The nanobody covers a mostly helical patch on a metalloprotease from Kribbella, where an aspartate sits among hydrophobic side chains, and extends onto neighbouring strands and loops.

Target sequence: MIVTVTRSGGFAGLTKHGELDTSDQPDTDRLEDAVRALGAKDLGSGRPQPDRYVYRLVVRDAHDADATQHTVAEQDVDATTAWLLDRILS

Starting nanobody: DVQLVESGGGLVQPGGSLRLSCAASGFTFSDYFMGWFRQAPGKEREFIGAIGWSGGYTYYAVSEKGRFTISRDNSKNTLYLQMNSLRPEDTAVYYCAAAKYAIPLSSPEGYDYWGQGTLVTVSS

Computed backbone of the complex, before any changes:
Amino acid sequence: MIVTVTRSGGFAGLTKHGELDTSDQPDTDRLEDAVRALGAKDLGSGRPQPDRYVYRLVVRDAHDADATQHTVAEQDVDATTAWLLDRILS
Amino acid sequence: DVQLVESGGGLVQPGGSLRLSCAASGFTFSDYFMGWFRQAPGKEREFIGAIGWSGGYTYYAVSEKGRFTISRDNSKNTLYLQMNSLRPEDTAVYYCAAAKYAIPLSSPEGYDYWGQGTLVTVSS
Repeated sequence: MIVTVTRSGGFAGLTKHGELDTSDQPDTDRLEDAVRALGAKDLGSGRPQPDRYVYRLVVRDAHDADATQHTVAEQDVDATTAWLLDRILS
Repeated sequence: DVQLVESGGGLVQPGGSLRLSCAASGFTFSDYFMGWFRQAPGKEREFIGAIGWSGGYTYYAVSEKGRFTISRDNSKNTLYLQMNSLRPEDTAVYYCAAAKYAIPLSSPEGYDYWGQGTLVTVSS
């Protein structure tokens, strides 16, 4: 899977970008489980509180495959999502 | 023994800057979510912000309004807090904290280990 993350919003309005190919990682199965979990959980409305970040994740199973998109506001990030975001944005 | 030791506190004038460090030992630093808290005299411990295991995910209290930046260097087992545009209201003892399993964004109860604190005084 190729996962692209964009962090936007916040006080300064700066964006941060990251991308990760799960197949290139030693922990591919854990990463892909975390990505699949995004589709099964309630990520909230995607509307950030004032001065909070919002995260947009775009997931592709292969280059040129249809993308799945997730939007999660900072206040709705859980532990597994935080771990995944940390890996992609580091 | 797990240890977290804060340093870099001191006296600074309003509008000034300080960089705090938190040196970690006795555990695998990269396995821990790290947070900064502060406590002014007579007040409850206040969440400042937190940073994820690899340093890519950060979460800040809205009250700091972009004045503070959290970073970490896993090769040096060190957590940092850069504080800019300091105000007298920022006077407090600053604590670093570590959590392995939970996401304790603003909740002290989610953190397993705590430092002893470093005093920051912002004089008017």

CDR2 supplies most of the starting interface. Binder residues W53 through Y57 gather around the target's D86 and make backbone hydrogen bonds with it, while binder Y59 and the adjoining framework meet the target's R52. All structures and binding outcomes here are computational estimates, and none has been measured.

## Variant 1: G52→N

With G52→N, the nanobody is predicted to bind much more weakly. This glycine, at the entrance to the CDR2 turn, only grazes target D86, and the asparagine version cannot be placed reliably. There may be no room for a side chain so near the aspartate. The starting sequence remains the working design.

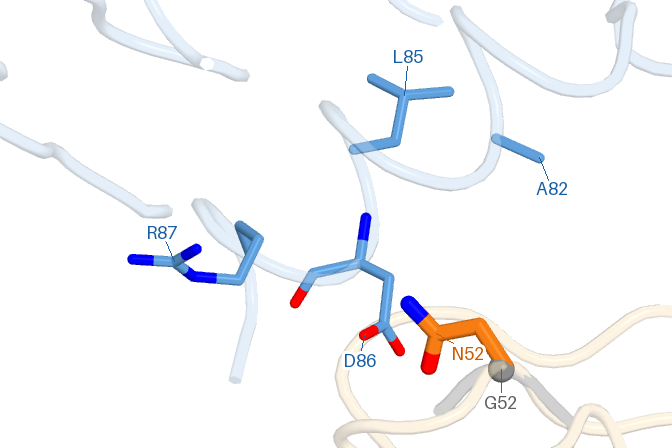
G52→N overlaid on the earlier pose, with the old side chain gray, the new one orange, and target A82, L85, D86 and R87 blue. The close-ups each come from a single predicted structure, whose polar contacts are dashed; only those that persist from model to model count as bonds in the text.

## Variant 2: W53→K

The predicted effect of W53→K is strongly negative. The tryptophan rests against target W83 and D86, whereas lysine yields no convincing complex. A positive charge might seem a natural partner for D86, but it probably fits poorly in this partly hydrophobic spot.

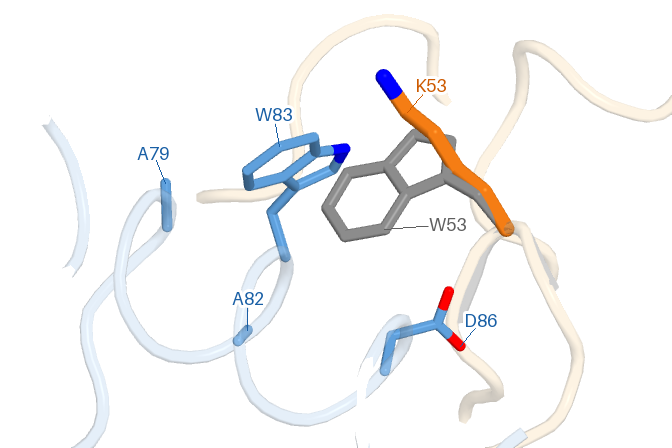
W53→K superimposed on the earlier pose, beside target A79, A82, W83 and D86.

## Variant 3: G56→M and Y59→E

Together, G56→M and Y59→E greatly weaken predicted binding. The glycine's backbone bonds to target K16 and D86, while the tyrosine hydrogen-bonds to target R52 and lies against E74. No dependable pose emerges. Methionine could crowd the turn and glutamate could repel E74, but their effects cannot be separated.

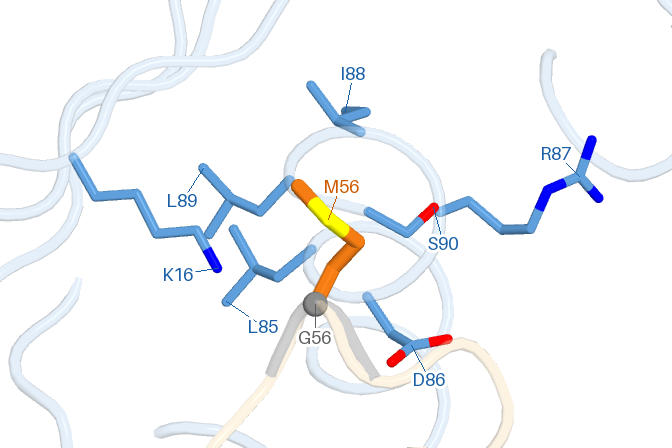
G56→M laid over the earlier pose, with target K16 and L85 through S90.

## Variant 4: G56→A

The G56→A variant is predicted to bind more weakly. Its placement is uncertain, so the fate of the backbone bonds to target K16 and D86 is unknown. Sensitivity to a single methyl group suggests either tight space or a backbone conformation that favors glycine.

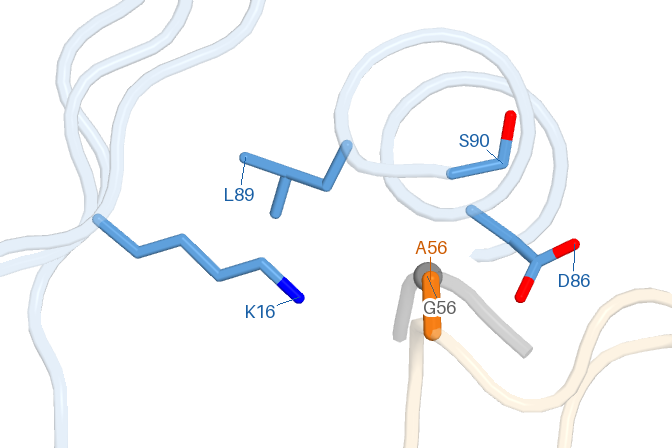
G56→A near target K16, D86, L89 and S90.

## Variant 5: W53→V

W53→V has a negative predicted effect. The ring that lay on target W83 and D86 is gone, and no clear binding mode replaces the old one. Hydrophobicity alone seems insufficient here, perhaps because valine's branching close to the backbone suits the turn poorly.

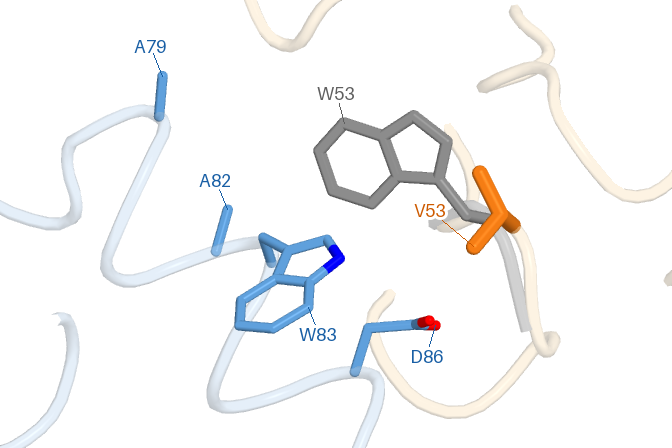
W53→V with target A79, A82, W83 and D86.

## Variant 6: Y57→W

Y57→W is predicted to make binding much weaker. The tyrosine nestles among target Y55, V77, A82, L85 and D86, and its backbone also bonds to D86. With tryptophan the nanobody finds no well-defined position, plausibly because the fused rings are too bulky for this largely hydrophobic recess.

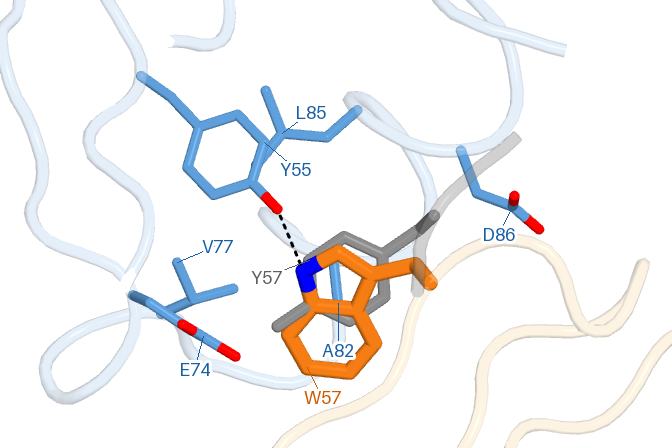
Y57→W among target Y55, E74, V77, A82, L85 and D86.

## Variant 7: I103→A

With I103→A in CDR3, the nanobody is predicted to bind more tightly. Isoleucine leans on target A79, while alanine makes no lasting contact, so the contacts do not explain the gain. A smaller residue may let the loop settle more comfortably. A103 enters the working design.

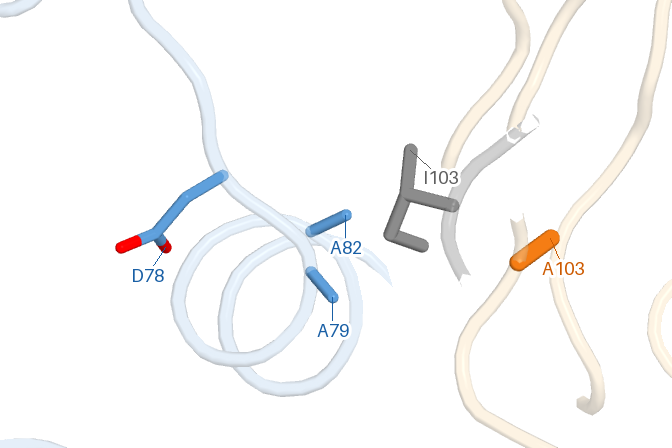
I103→A opposite target D78, A79 and A82.

## Variant 8: S54→F and G110→A

The combined predicted effect of S54→F and G110→A is positive. Position 54 gives up its side-chain hydrogen bond to target D86, keeps the backbone bond, and lays a ring against D86 and R87. Binder position 110, in CDR3, has no persistent contact before or after. The added packing is a plausible cause, though this pair alone cannot establish that. Both changes are carried forward.

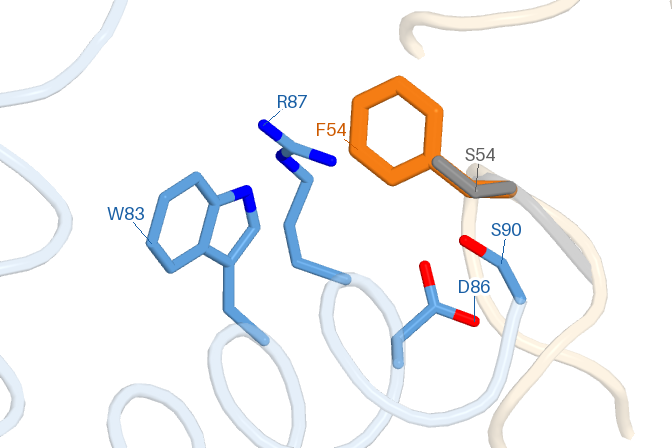
S54→F beside target W83, D86, R87 and S90.

## Variant 9: Y57→L and Y59→R

Y57→L with Y59→R leaves predicted binding about the same. Leucine retains the backbone bond and the packing against target Y55, A82 and D86, but no longer reaches V77 or L85. Arginine forms a salt bridge with target E74, yet loses tyrosine's hydrogen bond to target R52 and puts a like charge beside it. Binder V62 also picks up target D51. Gains and losses may cancel, and the working design keeps both tyrosines.

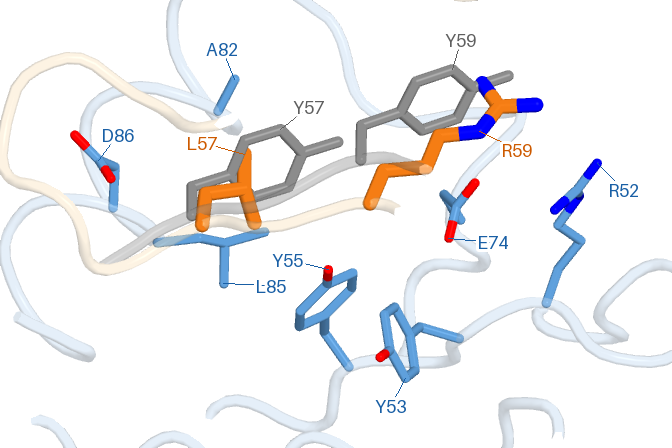
Y57→L and Y59→R with target residues including R52, Y55, E74, A82 and D86.

## Variant 10: G55→A

Predicted binding falls sharply with G55→A. The glycine makes a backbone hydrogen bond to target D86, and the alanine variant has no trustworthy pose. Tight turns often need backbone angles that glycine adopts most easily, which may be the case here.

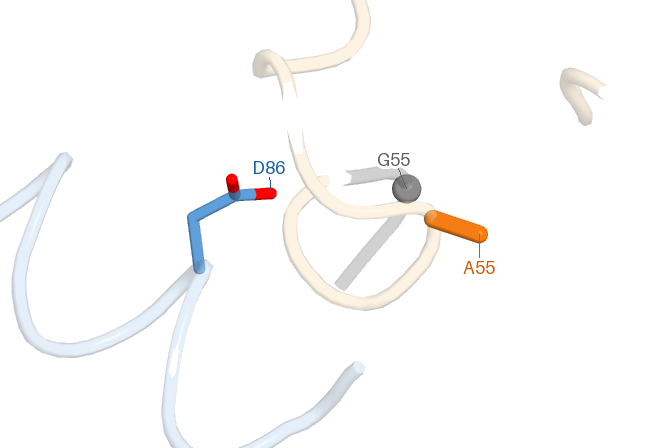
G55→A overlaid on the earlier pose, next to target D86.

## Variant 11: F54→S

The reversal F54→S is predicted to bind much more weakly. Serine recovers its side-chain hydrogen bond to target D86 but loses the packing on D86 and R87. Because binder A110 stays in place, this isolates position 54 and supports phenylalanine as the useful half of the earlier pair. Covering this surface appears to be worth more than the hydroxyl's bond.

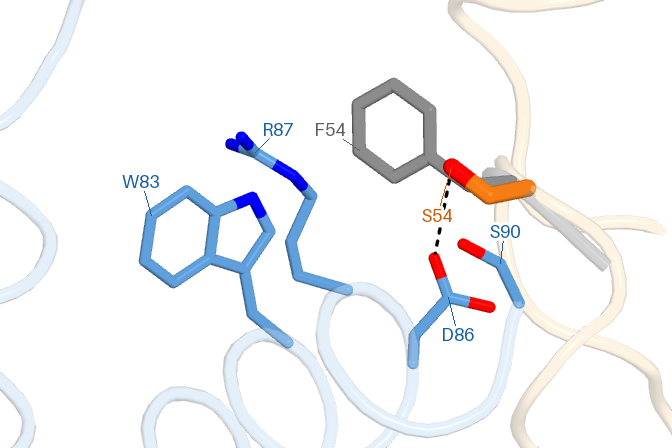
F54→S with target W83, D86, R87 and S90.

## Variant 12: G55→R

G55→R has a large negative predicted effect. Arginine could in principle pair with target D86, to which the glycine's backbone bonds, but no credible complex results. Since a small neutral residue and a long charged one both fare badly, losing glycine itself is the likely problem.

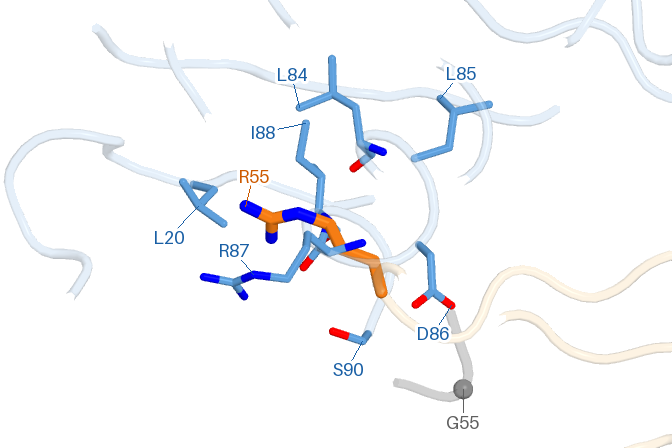
G55→R placed on the earlier pose, among target residues including L85, D86, R87 and S90.

## Variant 13: G52→E and F54→W

A variant carrying G52→E and F54→W is predicted to bind far more weakly. It cannot be positioned with any certainty. Glutamate would bring bulk and negative charge to where glycine just brushes target D86, and tryptophan might not reproduce phenylalanine's fit against D86 and R87. The first explanation agrees with G52→N, but either change could be responsible.

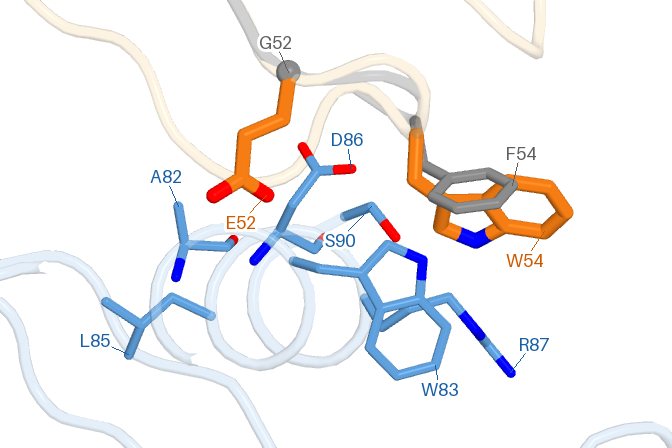
G52→E and F54→W superimposed on the earlier pose, with target A82, W83, L85, D86, R87 and S90.

## Variant 14: W53→P

For W53→P, the prediction is tighter binding. Proline gives up tryptophan's packing on target W83 and its backbone bond to D86, and only skims the aspartate. Meanwhile binder F33, in CDR1, comes to rest on target A82 and W83. Proline may stiffen the turn while leaving room for F33, a combination that lysine and valine would not offer. P53 joins the working design.

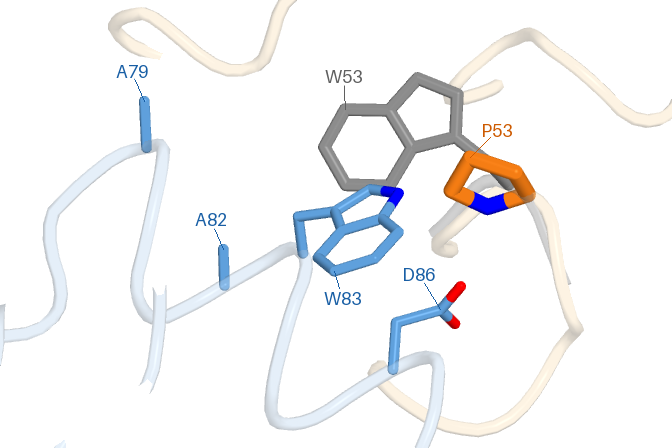
W53→P facing target A79, A82, W83 and D86.

## Variant 15: F54→E

The predicted effect of F54→E is roughly neutral. Phenylalanine by now covers target W83, D86 and R87. Glutamate instead lies against target S90 and keeps the backbone bond to D86, while binder P53 sits more snugly on that aspartate. An aromatic ring therefore seems dispensable, at least alongside P53, if the side chain can find other packing. F54 is retained.

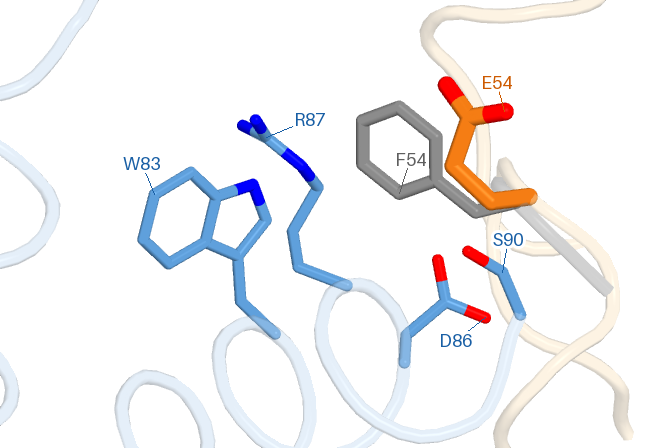
F54→E near target W83, D86, R87 and S90.

## Variant 16: P53→D

With P53→D, binding is expected to be much weaker. The backbone bond to target D86 returns, but the new carboxylate sits close to that of D86, and binder F33 loses contact with target W83. Repulsion and lost packing probably outweigh the recovered bond.

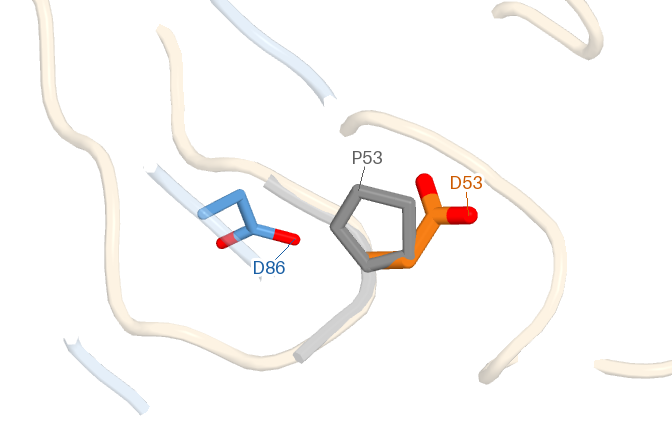
P53→D beside target D86.

## Variant 17: G55→N and Y57→F

Pairing G55→N with Y57→F has a strongly negative predicted effect. Both original residues bond to target D86 through the backbone, and the variant gives no reliable pose to compare. Phenylalanine removes only the hydroxyl from the ring lying against target Y55 and L85. The other results at binder position 55 make asparagine the likelier cause, although Y57→F is untested alone.

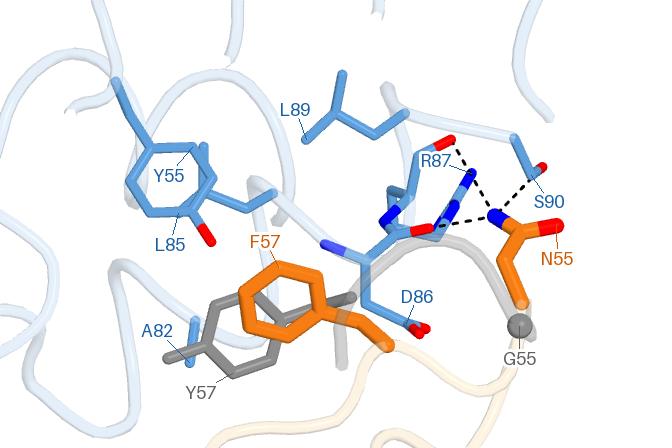
G55→N and Y57→F with target residues including Y55, A82, L85 and D86.

## What this target wants from a binder

The best design is variant 14, which carries W53→P, S54→F, I103→A and G110→A. It is predicted to bind much more tightly than the start, and its interface is modelled with confidence.

Final sequence: DVQLVESGGGLVQPGGSLRLSCAASGFTFSDYFMGWFRQAPGKEREFIGAIGPFGGYTYYAVSEKGRFTISRDNSKNTLYLQMNSLRPEDTAVYYCAAAKYAAPLSSPEAYDYWGQGTLVTVSS

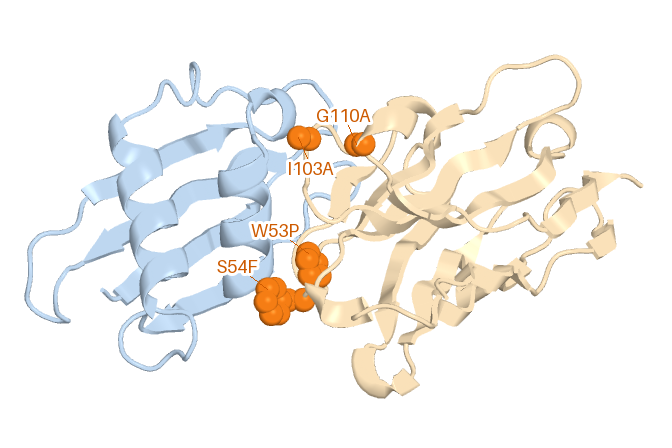
The whole final complex, with the target pale blue, the binder pale orange, and side chains that differ from the start as orange spheres.

Above all, the predictions favor a CDR2 turn whose backbone, from position 54 through 57, hydrogen-bonds to target D86. They favor glycine at binder positions 52, 55 and 56, since every variant replacing one of these has weaker predicted binding.

Around that turn, the preference is for well-fitted packing. Proline does best at binder position 53, with F33 covering target A82 and W83. Binder position 54 prefers a side chain with more reach than serine: phenylalanine serves, and glutamate does about as well alongside P53. Binder Y57 fills the recess formed by target Y55, V77, A82 and L85, and binder Y59 rests on target E74, with leucine and arginine a comparable pair at those positions. At the edges, binder Y60 and V62 meet target R52, and binder K65 forms a salt bridge with target D51, though none of these was varied. In CDR3, A102 touches target A79, and alanine is preferred to isoleucine at 103.

The predictions argue against adding side chains at the CDR2 glycines, against lysine, aspartate or valine at binder position 53, against serine at 54, and against enlarging 57 to tryptophan.